Nanobody design against the serine protein kinase RIO from Thermoprotei

The target was the serine protein kinase RIO from Thermoprotei, in a sequence that may cover only one domain. Its site lay mainly on a set of beta strands, where aromatic and aliphatic side chains sat among polar and positively charged ones.

Target sequence: MVKLVEKIRMELNKHEIELLDIYRYNSSKGSGRTYDTFRVAYGGNVFLVKFDKVKEAMSLDEIVKRIVEEVGAK

Starting nanobody sequence: EVQLQASGGGLVQPGGSLRLSCAASGITLSDYVVSWYRQAPGKQREVVATIWDDGEADYQDSVEGRFTISRDMAKNTVYLQMNSLKPEDTAVYFCNAINNRRGGREYWGQGTQVTVSS

In silico complex, binder last:
């Protein structure tokens, strides 16, 4: 069985995006909710893509589309 | 030339406090997302705290409530105030700056050692 993080990595690789890390933070503001930030590489640059949810609370498509848009990939 | 100068490490007893500084030259830190990372011997580097370019701060669960990241734009410096230190906080601490809005350029400072030991 393929883990969610490996599914995300495989889909990002189709867009020439390398998944470097996923950081799980607690917001210091009000909510106390846990959020994931993806650290990715594209075109020789590193990007941080902050979500307002943990990866398990989102679909694979939602995650990949947001990251592709953020780094400017096709 | 861009430089990030990390400082403020040292030896402290459990329950003690330290303040780390990351002073920048060659870039304006308000345009950057700045993070503190740490790496203990034999362990993978982990992010500890991030201050975003809009000034919001996020923390790893293990340090929330004990550490505070802040910035002083007049001094072009980011700080990590570390309170209630535990032996588990022992590591080399690094600062990192990424410009998400301009192609994701990344800069790293040299490490500063923090040792928490009785």
């Amino acid at each position: 069985m393929v883990k969610l993080v490996e599914k995300i990595r495989m889909e990002l690789n189709k867009h020439e995006i390398e998944l470097l890390d996923i950081y799980r933070y607690n917001s210091s503001k009000g909510s106390g909710r846990t959020y994931d930030t993806f650290r990715v590489a594209y075109g020789g640059n590193v990007f941080l893509v902050k979500f307002d949810k943990v990866k398990e609370a989102m679909s694979l498509d939602e995650i990949v589309k947001r990251i592709v848009e953020e780094v400017g990939a096709k | 030339e861009v430089q990030l100068q990390a400082s403020g490490g040292g030896l402290v007893q459990p329950g003690g406090s330290l303040r780390l500084s990351c002073a920048a030259s060659g870039i304006t830190l308000s345009d950057y997302v700045v993070s503190w990372y740490r790496q203990a011997p034999g362990k993978q580097r982990e992010v500890v705290a991030t201050i975003w370019d809009d000034g919001e701060a996020d923390y790893q669960d293990s340090v929330e409530g004990r550490f505070t990241i802040s910035r002083d734009m007049a001094k072009n410096t980011v700080y990590l105030q570390m309170n209630s230190l535990k032996p588990e906080d022992t590591a080399v601490y690094f600062c990192n700056a990424i410009n998400n809005r301009r192609g994701g350029r990344e800069y790293w400072g040299q490490g500063t050692q923090v040792t928490v030991s009785s």

At the start, the binder's CDR2 lay against target Y25, N26, S28, T37, L48 and K50, while CDR3 met target R39, N45, V46 and L48. CDR1 also touched target L48, and the framework reached target Y23, Y25 and N26. All structures and outcomes here were computed, and no statement about binding was tested by experiment. Each round mutated the incumbent, the best design up to that point.

1. With E56Q and D58M in CDR2, predicted binding was stronger. Binder E56 had only grazed target K29, whereas Q56 hydrogen-bonded to target S27 and K50. M58 gave up the aspartate's salt bridge to target K50 but packed against target S27, Y35 and K50 as well as Y25. Binder R45 also no longer sat close to the like charge of target R39. Any of these changes could have helped, and both mutations were carried forward.

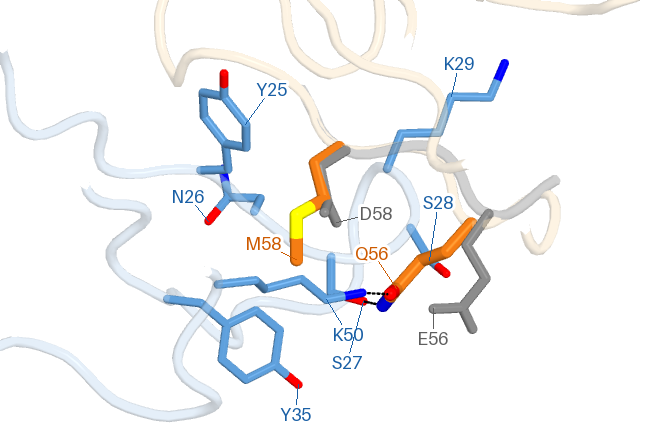
D58M and E56Q are shown near target Y25, S27, Y35 and K50, with old side chains in gray, new ones in orange and target residues in blue. Each close-up shows one of several predicted models, with close polar atoms joined by dashes; the discussion ignores those that don't recur across predictions.

2. A57K in CDR2 lowered predicted affinity. The alanine's backbone had hydrogen-bonded to the backbone of target S28, while the lysine only brushed target S27 and S28. The longer side chain may have kept the main chains from pairing, and A57 stayed.

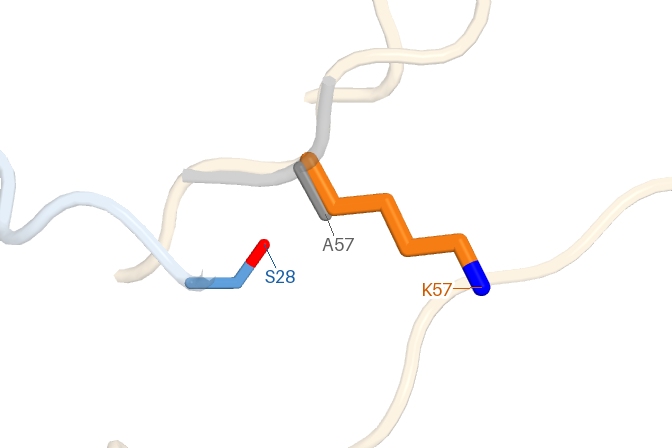
A57K is shown beside target S28.

3. Combining Y59M in CDR2 with I98G and G103S in CDR3 made predicted binding far weaker. In the incumbent, Y59 and G103 had made backbone hydrogen bonds to target N26 and N45, respectively, and I98 had rested on target L48. The variant could not be placed reliably on the target. Removing the hydrophobic side chain at 98 was a plausible cause, but it was not tested separately.

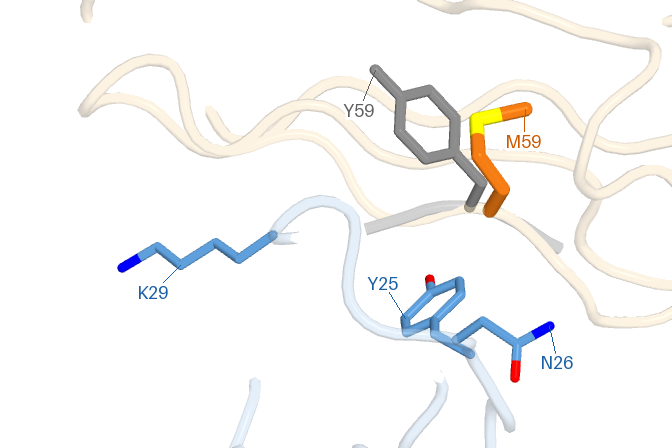
Y59M is shown with target Y25, N26 and K29.

4. The variant carrying A57V, Y59F and I98R was expected to be a far weaker binder. Its position on the target was too uncertain for contacts to be read. Arginine would have brought a charge to nonpolar target L48, and branched valine might have disturbed the backbone pairing with target S28, but neither explanation could be confirmed.

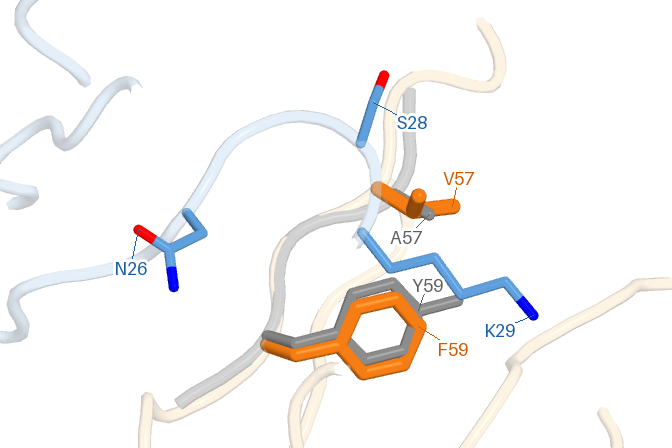
Y59F and A57V are shown near target N26, S28 and K29, with the variant laid onto the earlier design's pose.

5. Predicted affinity was lower with I98V alone. Valine is one carbon smaller than isoleucine, but both packed against target L48, so the contacts did not explain the decline. The round 1 design remained the incumbent.

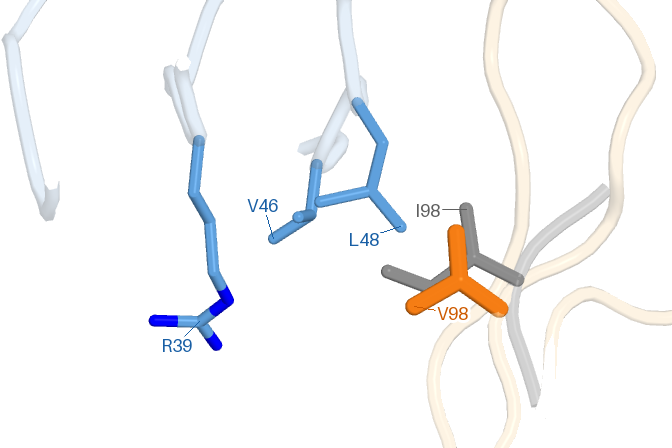
I98V is shown with target R39, V46 and L48.

6. M58G, Y59F and I98V together gave far stronger predicted binding. Glycine surrendered the methionine's packing and only skimmed target Y25, N26 and Y35, while F59 preserved the backbone bond to target N26. In CDR3, V98 now contacted target V46 as well as L48, and binder N100 exchanged its packing on target L48 for a hydrogen bond to target E70, on a helix. Since I98V alone had been unfavorable, the gain apparently depended on one or both CDR2 mutations, perhaps because less bulk let the binder settle differently. This design became the incumbent.

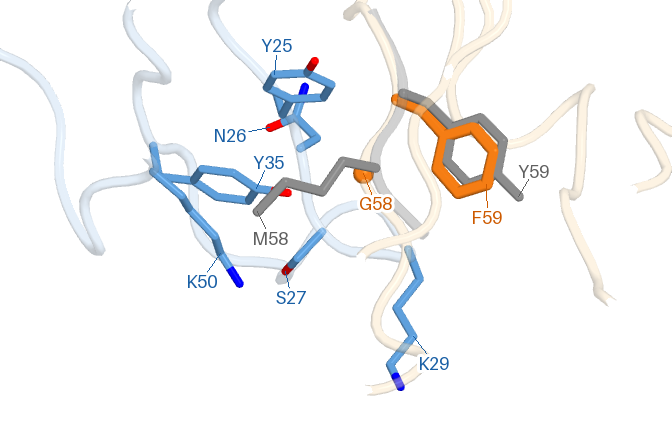
M58G and Y59F are shown near target Y25, N26, Y35 and K50.

7. T50E in CDR2 raised predicted affinity. Threonine had packed against and hydrogen-bonded to target Y25. Glutamate kept that packing, added packing on target Y35, and hydrogen-bonded to target Y35 and T37 instead. Its longer reach probably suited these hydroxyl groups, which can donate hydrogen bonds to a carboxylate. Binder A57 gained a further backbone bond to target S28, although binder W52 lost contact with target T37. E50 was carried forward.

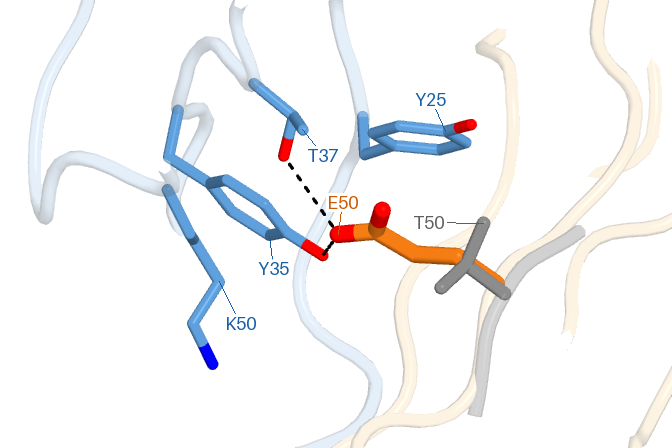
T50E is shown among target Y25, Y35, T37 and K50.

8. G104Q in CDR3 left predicted binding about the same. The glycine's backbone bond to target V46 gave way to a glancing contact with target N45, and binder V98 stopped packing on target V46. The contacts did not reveal why these losses cost so little. The incumbent kept G104.

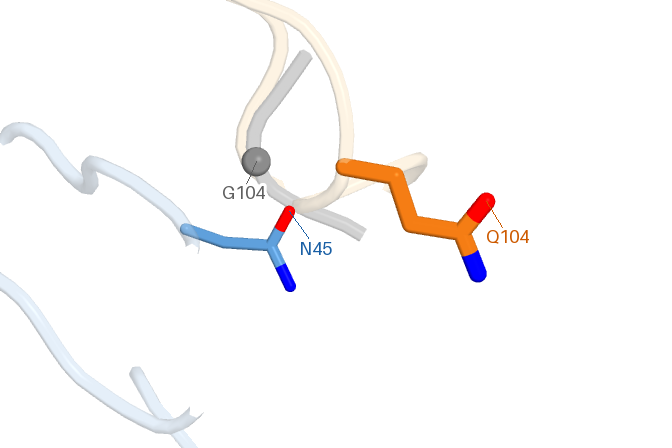
G104Q is shown near target N45, with the old binder laid onto the new pose.

9. Restoring two starting residues through E50T and Q56E weakened predicted binding. T50 returned to bonding with target Y25 and lost the glutamate's bonds to target Y35 and T37. E56 formed a salt bridge with target K50 and contacted target S27 and K29, while binder W52 picked up target Y35 and T37. Binder F59 and V98 lost their packing on target S28 and V46, respectively. Round 7 suggested that removing E50 contributed to the decline, leaving the effect of Q56E uncertain.

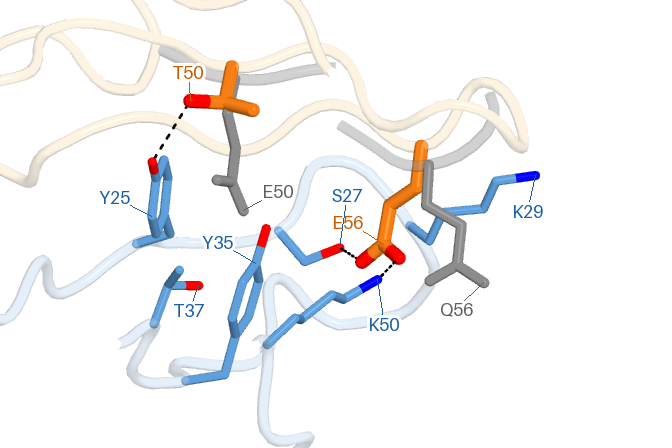
E50T and Q56E are shown with target Y25, S27, K29, Y35, T37 and K50.

10. Predicted affinity was far lower after E50G in CDR2 and R105L in CDR3. Glycine could not bond to target Y35 or T37 and scarcely reached target Y25. Binder W52 shifted its packing from target L48 to target Y25 and T37. R105 had been only marginally in touch with target N45 and V46, and leucine made no lasting contact, so the missing glutamate seemed the likelier cause.

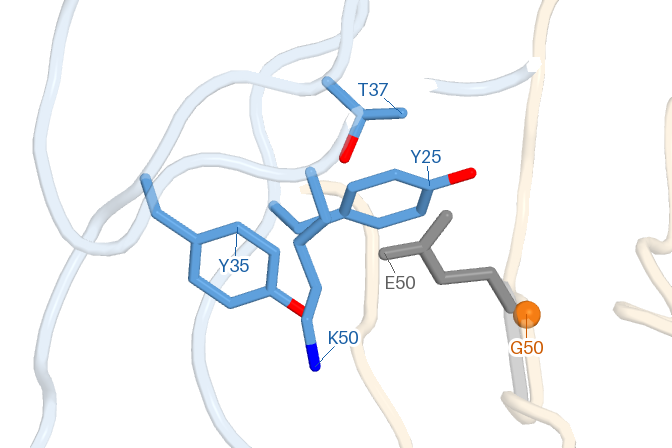
E50G is shown with target Y25, Y35, T37 and K50.

11. R105G on its own made no appreciable difference to predicted binding. The arginine's faint contacts with target N45 and V46 disappeared, and glycine formed no steady ones. This side chain appeared to contribute little to the interface, and the incumbent was retained.

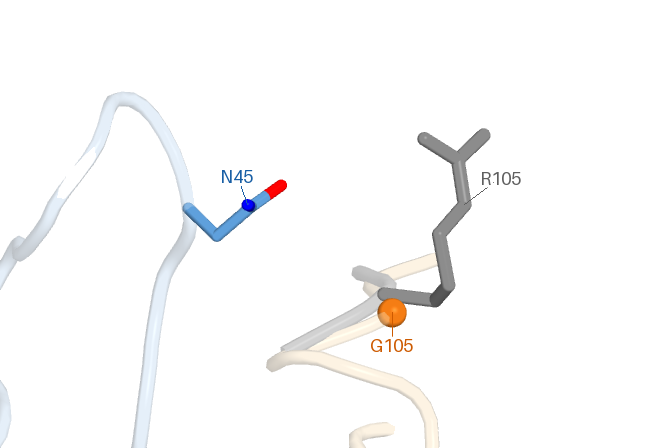
R105G is shown beside target N45.

12. G58E was expected to yield a far weaker binder. Where glycine had made only light contact, E58 packed against target Y25 and Y35, hydrogen-bonded to the latter and formed a salt bridge with target K50. However, binder E50 lost its hold on target Y35 and T37 and bonded to target Y25 instead. The two glutamates probably competed for the same patch and may have repelled each other, at a cost greater than the new contacts repaid.

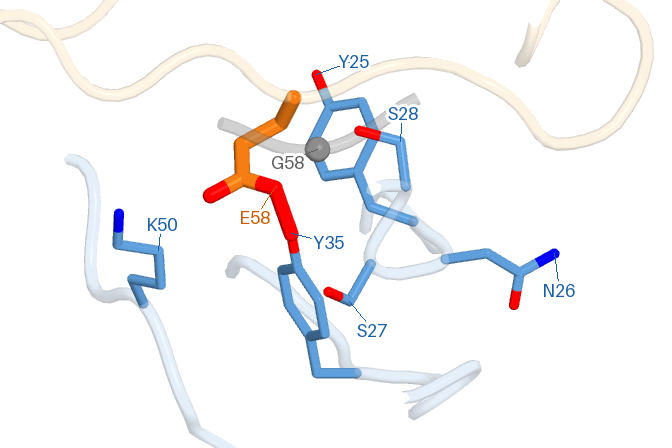
G58E is shown near target Y25, Y35 and K50.

13. With E50T, V98I and N100V, predicted binding was much weaker. T50 again lacked the bonds to target Y35 and T37, while I98 packed on target V46 and L48 as valine had. Binder N100 had touched target F47 and hydrogen-bonded to target E70 and the backbone of target L48, but nonpolar V100 held no stable contact. Bonds from binder Y37 to target Y23 and from binder A57 to target S28 were also lost. The polar losses at 50 and 100 may have added together.

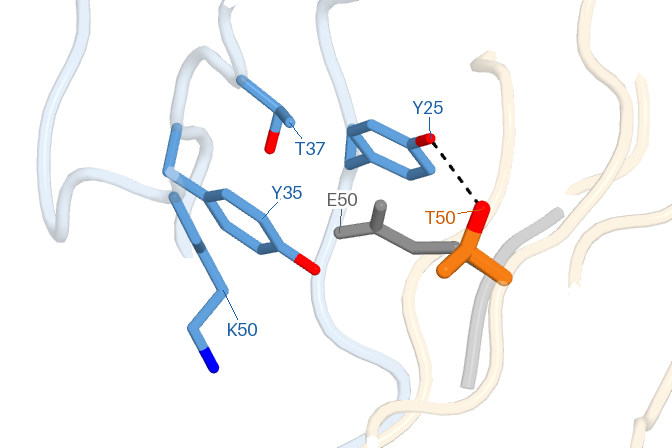
E50T is shown with target Y25, Y35, T37 and K50.

14. G58R with F59A sharply lowered predicted affinity. R58 lay against target Y25 and Y35 but brought a positive charge close to target K50. A59 lost the phenylalanine's backbone bond to target N26 and its packing on target S28. Binder E50 also let go of target Y35, and binder A57 lost its main-chain pairing with target S28. Crowding, repulsion and a loosened CDR2 could all have contributed.

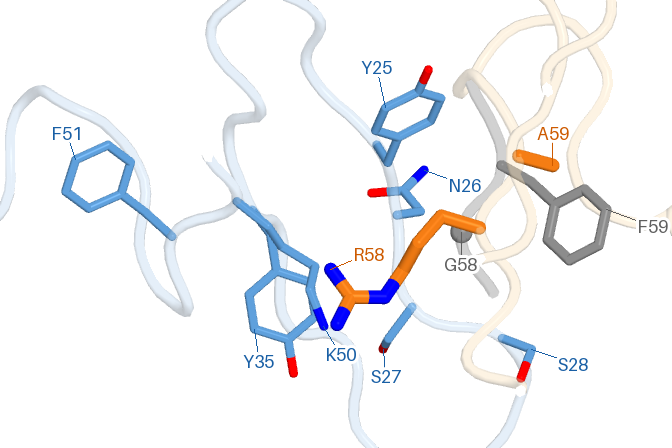
G58R and F59A are shown near target Y25, N26, S28, Y35 and K50.

15. Predicted binding was far weaker with G58H and F59W. H58 packed on target Y25, and W59 kept the backbone bond to target N26 while spreading over target N26, S27 and S28. Binder E50 traded its contacts with target Y35 and T37 for a bond to target Y25. The resemblance to round 12 suggested that a side chain at 58 could displace E50 even without a negative charge.

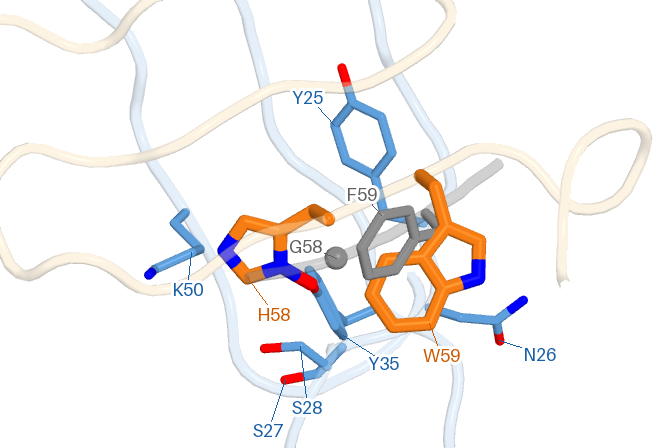
F59W and G58H are shown with target Y25, N26, S27, S28 and Y35.

16. W52E, A57H and N100Y produced a design expected to be a much weaker binder. In the incumbent, W52 had covered target L48 and K50, A57 had paired with target S28, and N100 had engaged target F47, L48 and E70. No dependable arrangement of the new complex emerged, so the damage could not be traced to any one mutation.

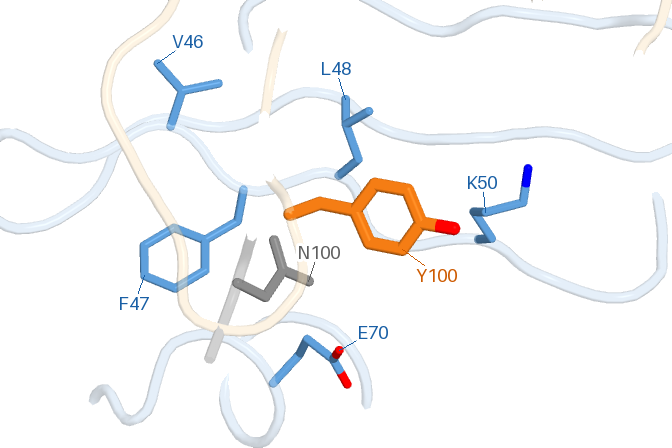
N100Y is shown near target V46, F47, L48, K50 and E70.

17. After R105W, predicted affinity was essentially unchanged. Tryptophan found no persistent contact where arginine had skirted target N45 and V46. With both glycine and tryptophan tolerated, size seemed to matter little at this position, and R105 stayed.

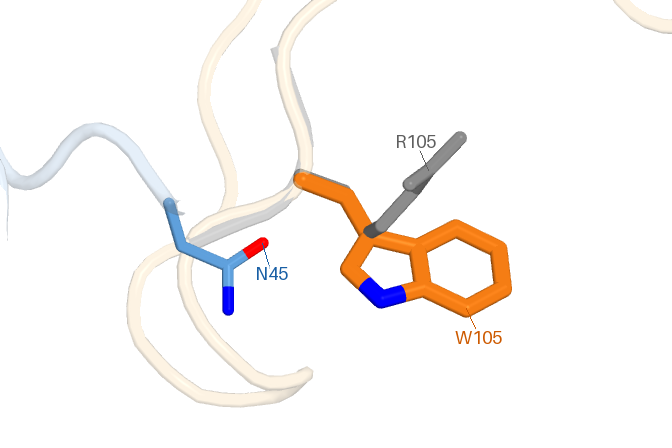
R105W is shown beside target N45.

18. E50Y, G58Y and R105I made predicted binding far weaker. Y50 contacted target Y25 and hydrogen-bonded to target T37 but lacked the glutamate's bond to target Y35. Y58 packed broadly across target Y25, N26, S27, Y35 and K50 and hydrogen-bonded to that lysine, while binder Q56 lost its own bond to it. Binder A57 lost a bond to target S28, and I105 merely grazed target N45. The two added rings probably crowded CDR2, though neither was tested alone.

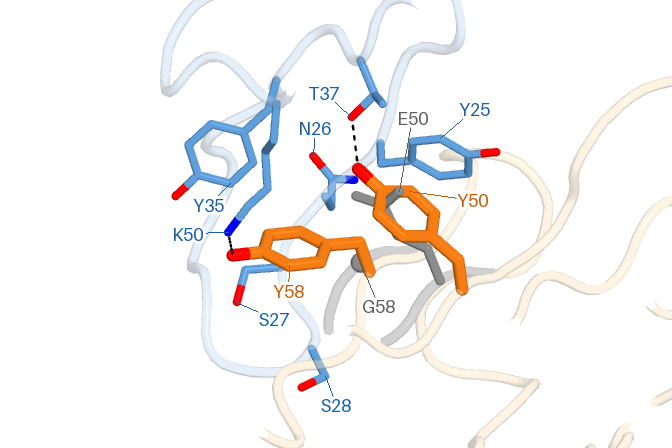
G58Y and E50Y are shown among target Y25, S27, Y35, T37 and K50.

19. F59W alone left predicted binding about level with the incumbent's. The backbone bond to target N26 persisted, and packing extended from target S28 to target N26 and S27. Binder E64 gained a hydrogen bond to target N26, but binder A57 lost its bonds to target S28, so the changes may have cancelled out. The mutation was not kept, and its neutrality pointed to G58H as the main liability in round 15.

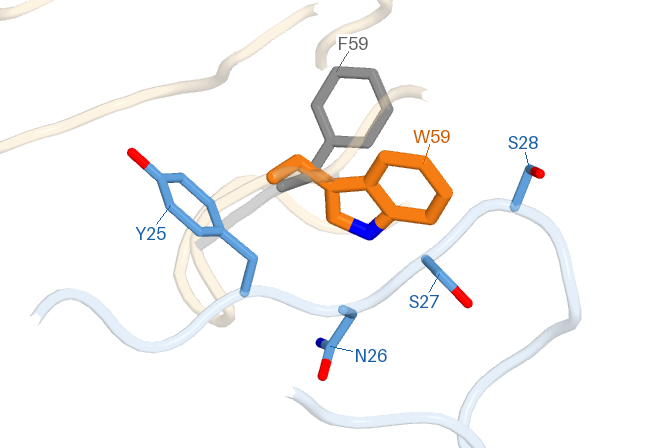
F59W is shown with target Y25, N26, S27 and S28.

The best design overall came from round 7 and differed from the start by T50E, E56Q, D58G, Y59F and I98V. Its predicted binding was far stronger than that of the starting nanobody, and its interface was modelled with confidence.

Final nanobody sequence: EVQLQASGGGLVQPGGSLRLSCAASGITLSDYVVSWYRQAPGKQREVVAEIWDDGQAGFQDSVEGRFTISRDMAKNTVYLQMNSLKPEDTAVYFCNAVNNRRGGREYWGQGTQVTVSS

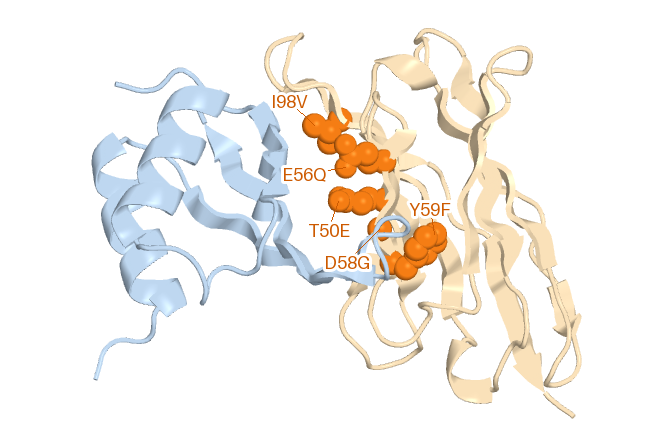
The whole final complex is shown with the target in pale blue, the binder in pale orange and the side chains that differ from the start as orange spheres.

In CDR2, the predictions favored glutamate at binder position 50 to reach the hydroxyls of target Y35 and T37, with glycine at 58, apparently to leave it room. The favored design also held W52 against target L48 and K50, and polar Q56 at target K50. A small residue at 57 and an aromatic one at 59 went with backbone pairing to target S28 and N26.

In CDR3, the predictions favored an aliphatic residue at 98 against target V46 and L48, with valine preferred only alongside the CDR2 mutations, and polar N100 toward target E70 and the L48 backbone. The evidence for positions 52, 56 and 100 came only from combined mutations. Binder V33, Y37, V47 and E106, the last salt-bridged to target R39, remained in the interface but were never varied. Position 105 tolerated very different side chains, and 104 accepted glutamine.

The predictions disfavored lysine at 57 and every design that replaced E50, put a larger side chain in place of G58, or placed glycine or arginine at 98. Added contacts brought no predicted gain when they cost E50 its hydrogen bond to target Y35.